The target is a putative pterin-4-alpha-carbinolamine dehydratase from Bacteroidota.

Target sequence: MIFLNKIRNFNTLQKKINTMWKEENNKLQRSFEFQDFSEAFAFMTRVALLAEKMNHHPHWTNEYNKVEFSLSTHDAGNIVTEKDHKLADAIEKIYK

Starting minibinder sequence: DDDDEEELVDLILLAFEEFELDPEKVKRRFAKTARGRKLYPVVKRLFALAKKGDDEAFKRVLRRVAKKEGMVALEQILRSLVEAI

A model of the two together, with the target as the first chain:
Amino acid sequence: MIFLNKIRNFNTLQKKINTMWKEENNKLQRSFEFQDFSEAFAFMTRVALLAEKMNHHPHWTNEYNKVEFSLSTHDAGNIVTEKDHKLADAIEKIYK
Amino acid sequence: DDDDEEELVDLILLAFEEFELDPEKVKRRFAKTARGRKLYPVVKRLFALAKKGDDEAFKRVLRRVAKKEGMVALEQILRSLVEAI
């Protein structure tokens, strides 16, 4: 029982960090996975409108049901700034 | 959001309670970035509080970090701890 609880708890921790934005190599990164392409594209459409309203646009890729983000601020020297964090927070609100 | 904050607080406590975190391995993980080095004194305090079993003080420290440094600080603490397991 204790060994099985440790495995479950480790899986819970790992799942949580995989759904969080990671700042590494001067990029703020996150991946989202959807049920199918239609859901991924709808999400991207909403993010595109948000990015335009904020005048801050992501580097991102889509492959079928997966959308990956890599955020940084070019005008600040290709580092992570508050603009990237605000965009990331707004993207999370769209996803939720 | 308060629910997301409390989830992170609870998961960080879970990491300390369920796993034997090696303090030297954790130190090396936090040393990798400037933000990690800034946060490491908090993590040292968390080790001491966990050893005492003072869960309420443990959680209060994390909530103060969230208020001062934002939820991104809690996320980085959690990620660094999990990677040290």

All structures and binding outcomes described here are computational predictions and have not been measured.

What does Leu8→Asn/Val72→Asp do to the binder, given that Leu8 only grazes target Lys16 and Met20, and Val72 only grazes target His85? The candidate ranks lower, so the starting sequence remains the working design. Asp72 gains a hydrogen bond and packing with target His85, but these may not repay the cost of taking a charged group out of water.

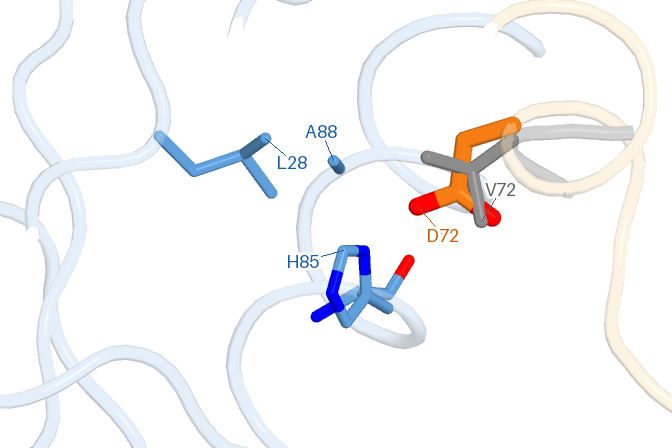
Val72→Asp near target Leu28, His85 and Ala88, with the old binder laid onto the new pose, the old side chain gray, the new one orange and target residues blue. Throughout, dashed lines are the polar contacts of just the one model drawn; the text counts only contacts that most of the models share.

Binder Leu14 rests on target Asn9, while Arg79 hydrogen-bonds to the target backbone at Ile17 and Met20 and lies against the similarly charged Lys22. How does Leu14→Phe/Arg79→Glu fare? It is strongly disfavored by the calculation. No reliable pose emerges, but glutamate cannot donate arginine's hydrogen bonds, which could outweigh any attraction to the lysine.

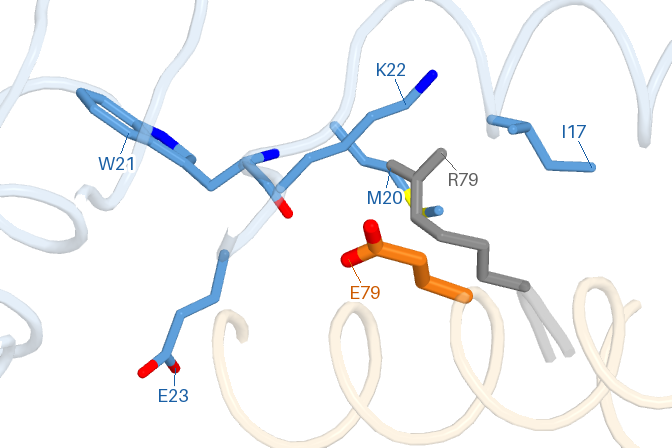
Arg79→Glu beside target Ile17, Met20 and Lys22.

What follows from Arg35→Leu/Leu78→Lys, where Arg35 brushes target Glu23 and His85, and Leu78 sits against target Ile17 and Met20? The result is a far poorer predicted binder. It cannot be placed on the target with confidence, plausibly because Lys78 brings a charge to a nonpolar patch.

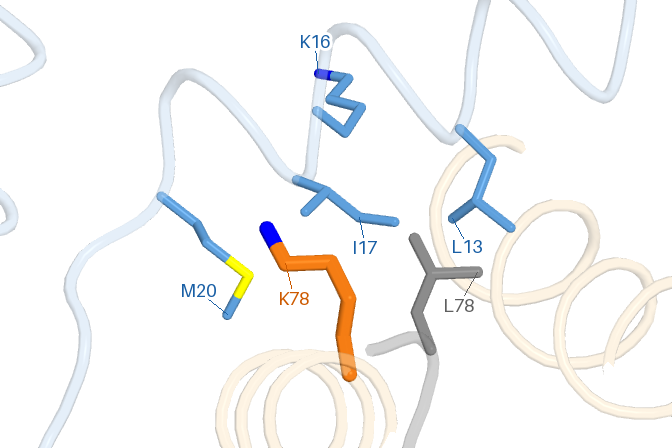
Leu78→Lys among target Leu13, Lys16, Ile17 and Met20.

In the binder's first helix, Leu11 lies against target Leu13 and Lys16. What happens when it changes along with the backbone-binding Arg79, in Leu11→Phe/Arg79→Leu? The pair is predicted to destabilize the complex. Phe11 also reaches target Thr12, but Leu79 touches only target Lys22, and the lost backbone bonds probably count for more than the added packing.

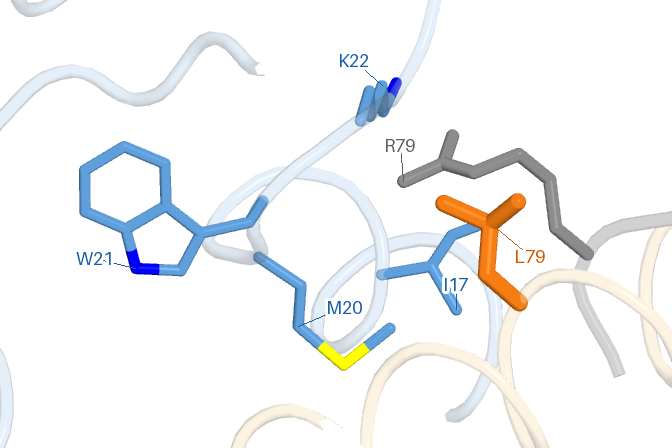
Arg79→Leu with target Ile17, Met20, Trp21 and Lys22.

Binder Glu7 forms a salt bridge with target Lys16. How does Glu7→His/Arg79→Lys compare, replacing that acid and the backbone-binding arginine? It ranks far lower. With no dependable pose, the cause is uncertain: histidine gives up the negative charge, and lysine lacks the branched head that lets arginine bond to several carbonyls.

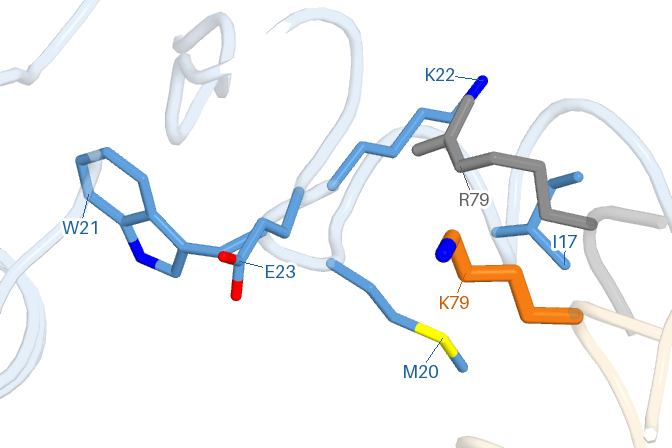
Arg79→Lys near target Ile17, Met20 and Lys22.

Neither Met71 nor Gln76, both in the binder's fifth helix, has a steady target contact. What comes of Met71→Ile/Gln76→Met? The calculation strongly favors this candidate, which becomes the working design. Ile71 packs against target Glu92 and makes a backbone hydrogen bond to target Asp89, while Met76 has no lasting partner. The branched isoleucine may seat this end of the helix better, though neither substitution is tested alone.

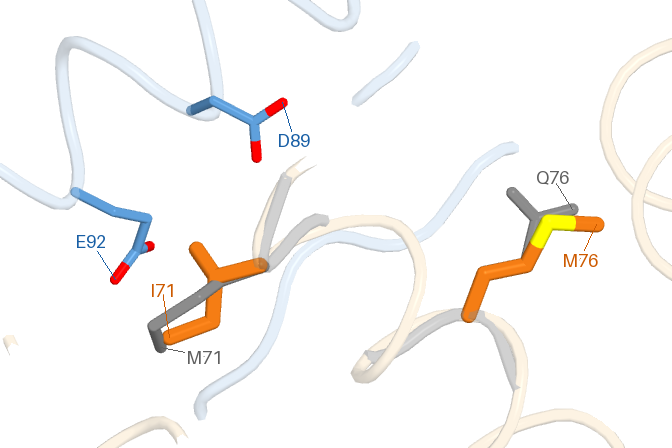
Met71→Ile/Gln76→Met with target Asp89 and Glu92, the old binder laid onto the new pose.

The binder's loop residue Phe19 nestles against target Asn9, Phe10 and Leu13. Its Glu75 touches target Met20, bonds to the backbone of target Trp21 and lies near target Glu92. Where does Phe19→His/Glu75→Asp rank? It falls far below the working design. His19 keeps only target Phe10, and Asp75 loses the backbone bond while staying near the like charge. Reduced nonpolar coverage and shorter reach probably both contribute.

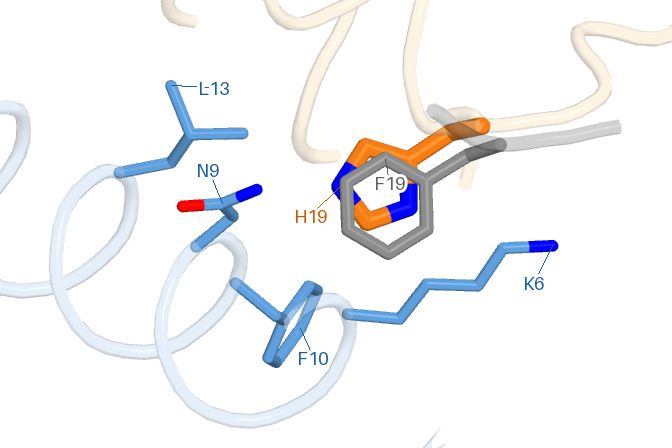
Phe19→His among target Lys6, Asn9, Phe10 and Leu13.

What is the effect of Asp1→Ser/Leu8→Arg, with Asp1 now touching target Lys96 and Leu8 touching target Lys16? This is a better predicted binder, and both substitutions carry forward. Ser1 hardly meets the target, and Arg8 leans on target Met20. Elsewhere, binder Leu14, Glu18 and Met76 gain packing against target Leu13, Asn9 and Glu23, respectively, so the benefit may be an indirect improvement in fit.

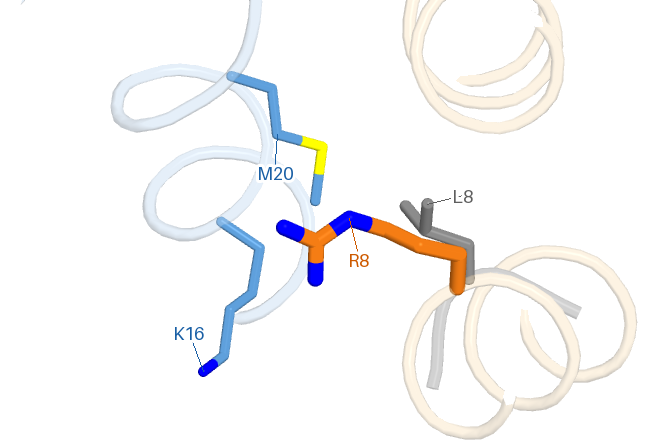
Leu8→Arg beside target Lys16 and Met20.

Binder Ser1 skims target Lys96, and Leu11 covers target Leu13 and Lys16. How does the calculation treat Ser1→Ala/Leu11→Gln? It disfavors the pair. Ala1 has no steady contact, Gln11 retains only target Leu13, and binder Glu7, Glu18 and Phe19 each lose some packing. A polar residue at position 11 seems to support the first helix less well.

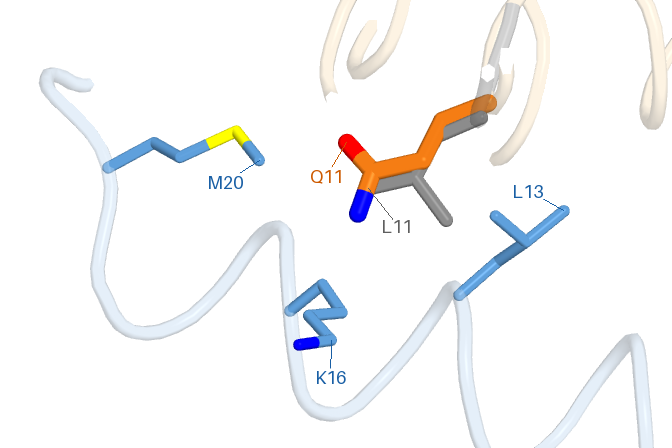
Leu11→Gln near target Leu13, Lys16 and Met20.

What about Glu18→His/Ile71→His, where Glu18 bonds to and rests on target Asn9, and Ile71 engages target Asp89 and Glu92? These substitutions are predicted to destabilize the complex greatly. Yet His71 keeps both contacts, and His18 keeps its hydrogen bond, losing only the packing. The contacts do not explain so large a drop.

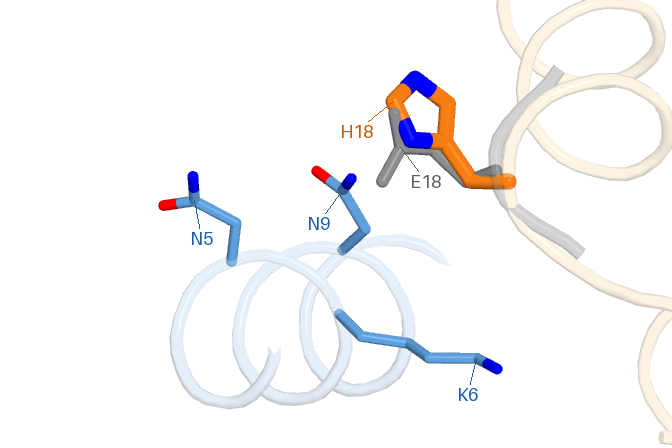
Glu18→His with target Asn5, Lys6 and Asn9.

Binder Arg35 now forms a salt bridge with target Glu82 and lies on target His85. Binder Val72 fits against target Trp21, Ala88 and Asp89, with a backbone bond to that aspartate. How does Arg35→Gln/Val72→Glu do? It ranks much lower and yields no trustworthy pose. Removing a positive charge and adding a negative one probably suits this acidic stretch of target poorly.

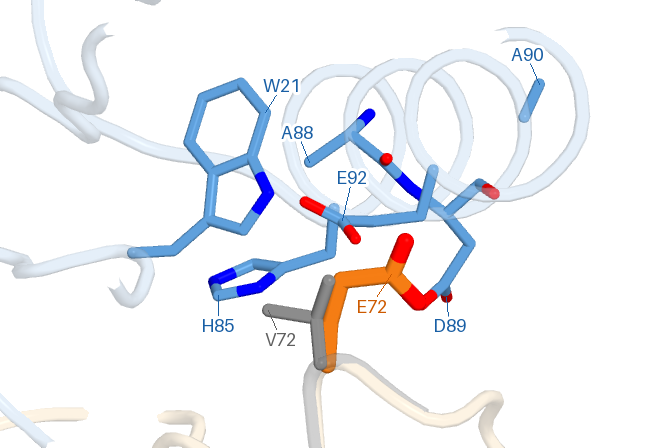
Val72→Glu near target Trp21, Ala88 and Asp89, the candidate laid onto the earlier design's pose.

With Leu11 against target Leu13 and Lys16, and Arg35 against target Glu82 and His85, what does Leu11→Ile/Arg35→Tyr give? It gives a much poorer predicted binder. Ile11 loses target Leu13, Tyr35 loses the salt bridge, and binder Leu14 no longer rests on target Asn9 or Leu13. Isoleucine branches closer to the backbone than leucine, so shape may matter here as well as hydrophobicity.

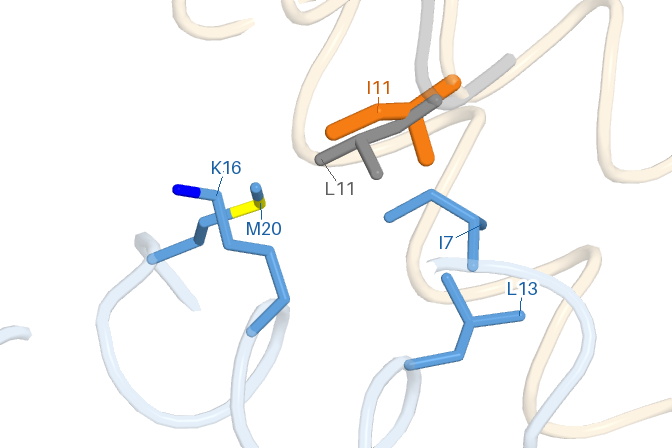
Leu11→Ile among target Leu13, Lys16 and Met20.

Binder Asp4 makes only glancing contact with target Lys96, while Ile71 meets target Asp89 and Glu92. Which way does Asp4→Trp/Ile71→Met move the ranking? It moves it lower. Trp4 reaches target Glu92 and Lys96, but Met71 keeps only the backbone bond. This fits the idea that isoleucine's packing contributed to the earlier gain, although tryptophan may carry its own cost.

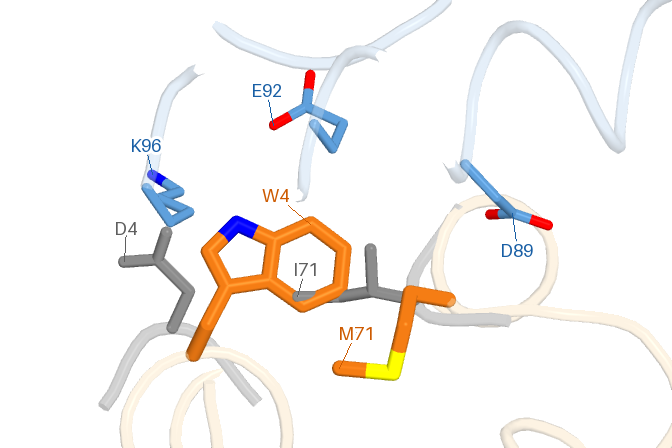
Asp4→Trp/Ile71→Met with target Asp89, Glu92 and Lys96.

How does Arg8→Met/Arg35→Met fare, when Arg8 touches target Met20 and Arg35 engages target Glu82 and His85? The candidate is disfavored by the calculation. Both methionines preserve the packing, but the salt bridge disappears, as does binder Val72's backbone bond to target Asp89. The charged tip of Arg35 appears to offer something a nonpolar chain cannot.

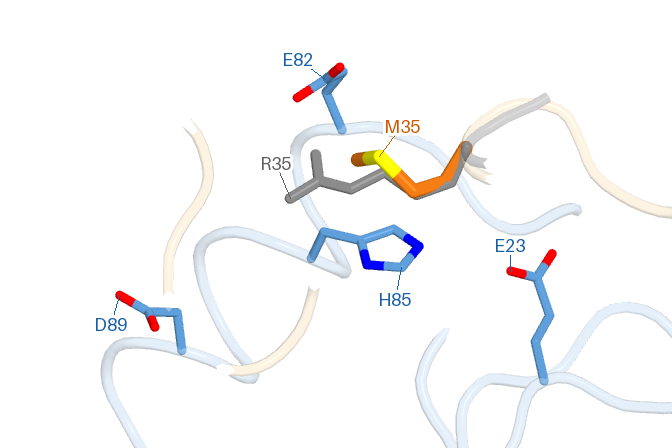
Arg35→Met near target Glu23, Glu82 and His85.

Binder Glu18 bonds to target Asn9, and Glu75 bonds to the backbone of target Trp21 while touching target Met20. What results from Glu18→Asp/Glu75→Trp? A large destabilization of the complex is predicted. Asp18 keeps its bond but loses packing. Trp75 spreads over target Met20, Arg30 and Glu92 without the backbone bond, suggesting that bulk is a poor replacement for a well-placed polar group.

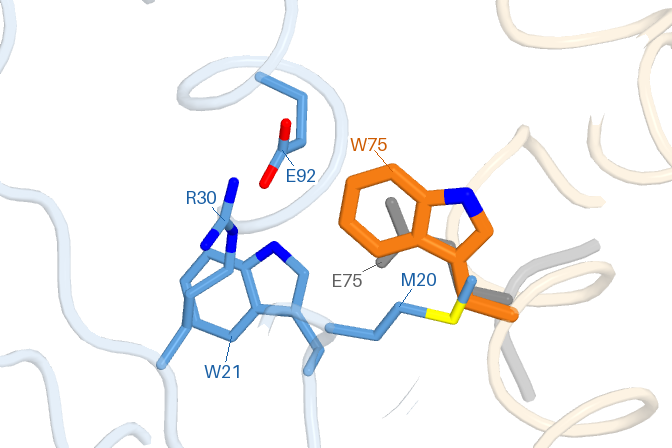
Glu75→Trp among target Met20, Trp21, Arg30 and Glu92.

What happens with Leu78→Ile/Arg79→Trp, given that Leu78 covers target Ile17 and Met20, and Arg79 now bonds to the target backbone at Ile17, Met20 and Trp21? The candidate ranks far lower. Ile78 loses target Ile17 and Trp79 loses the bond to target Trp21, though binder Glu83 gains a salt bridge with target Lys22. The new shapes probably fit the end of this target helix less closely.

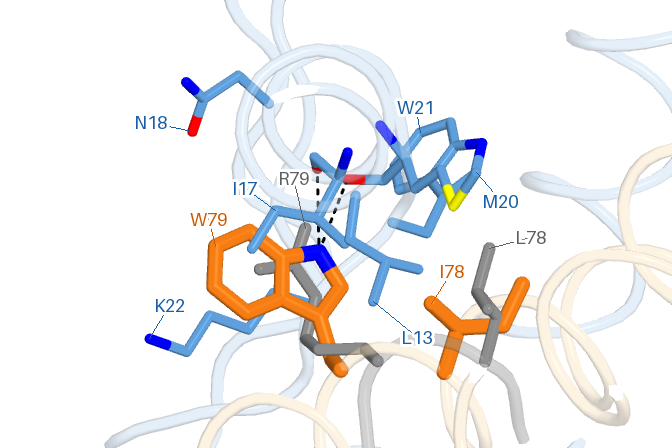
Leu78→Ile/Arg79→Trp beside target Ile17, Met20, Trp21 and Lys22.

Binder Arg8 and Glu75 both touch target Met20, and Glu75 bonds to the backbone of target Trp21, close to target Glu92. How does Arg8→Leu/Glu75→Gln compare? It is predicted to stabilize the complex and becomes the working design. The restored Leu8 only brushes target Lys16 and Met20. Gln75 keeps glutamate's contacts and adds a hydrogen bond to target Glu92, so the likely gain is a repulsion turned into an attraction at the same side-chain length.

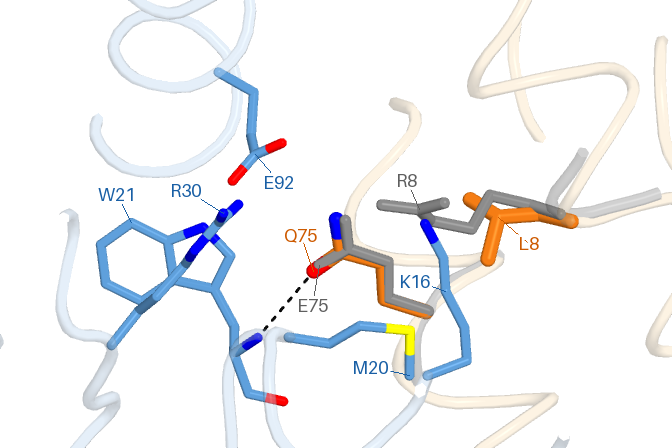
Arg8→Leu/Glu75→Gln with target Lys16, Met20, Trp21 and Glu92.

What does Arg35→Tyr/Gln75→Ala do, now that Arg35 hydrogen-bonds to target His85 and Gln75 bonds to target Trp21 and Glu92? It makes a poorer predicted binder. Tyr35 still lies on target His85 and Ala75 on target Met20, but those hydrogen bonds are gone. Packing alone seems insufficient at one or both positions.

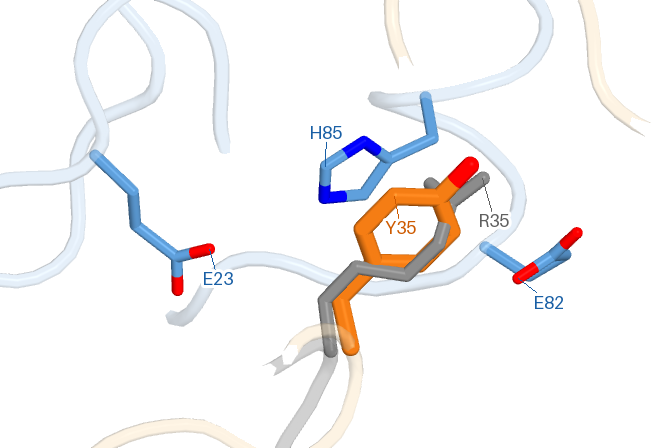
Arg35→Tyr near target Glu23, Glu82 and His85.

Binder Leu11 still sits on target Leu13 and Lys16, and Arg79 still bonds to the target backbone. Where does Leu11→Trp/Arg79→Ala land? The calculation heavily disfavors it. Trp11 adds contact with target Thr12, but Ala79 merely touches target Ile17, which binder Leu78 no longer reaches. Losing arginine's hydrogen bonds is a likely cause, and the bulky ring may also shift the fit.

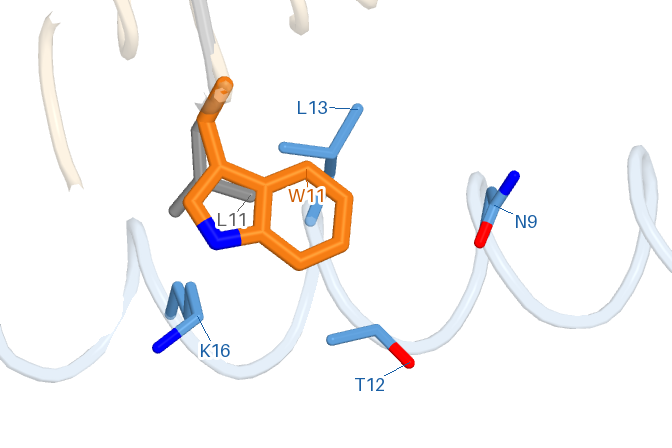
Leu11→Trp among target Asn9, Thr12, Leu13 and Lys16.

The best design overall carries Asp1→Ser/Met71→Ile/Glu75→Gln/Gln76→Met, with position 8 back at leucine. It ranks far higher than the starting design, and its interface is predicted with confidence.

Final sequence: SDDDEEELVDLILLAFEEFELDPEKVKRRFAKTARGRKLYPVVKRLFALAKKGDDEAFKRVLRRVAKKEGIVALQMILRSLVEAI

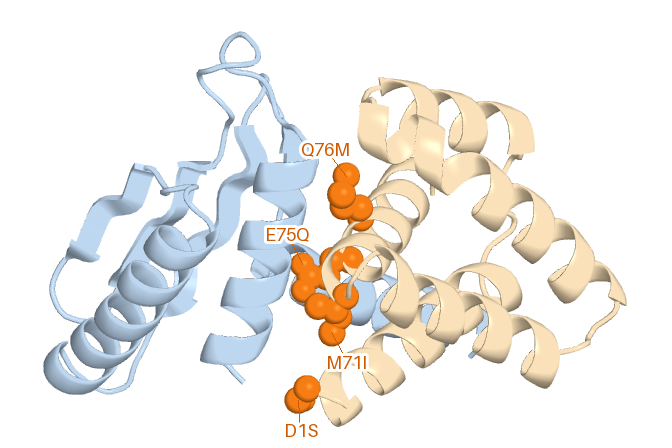
The whole final complex, with the target pale blue, the binder pale orange and the side chains that differ from the start as orange spheres.

Because substitutions come in pairs, the preferences of individual positions are inferences. In the binder's fifth helix, the predictions favor Ile71 and Val72 as compact nonpolar residues beside target Asp89, and a neutral Gln75 that links target Trp21 and Glu92. They also favor Leu78 on target Ile17 and Met20, and Arg79 bonding to the target backbone there. Every candidate that replaces this arginine ranks lower, even the one with lysine.

In and just beyond the first helix, they favor Glu7 opposite target Lys16, Leu11 on target Leu13, Leu14 and Glu18 at target Asn9, and Phe19 over target Phe10 and Leu13. Binder Arg35 supplies polar contacts near target Glu82 and His85, while position 8 accommodates either leucine or arginine.

The predictions argue against acids at binder positions 72 and 75, a positive charge at 78, isoleucine in place of Leu11 or Leu78, and trading a hydrogen-bonding side chain for extra bulk.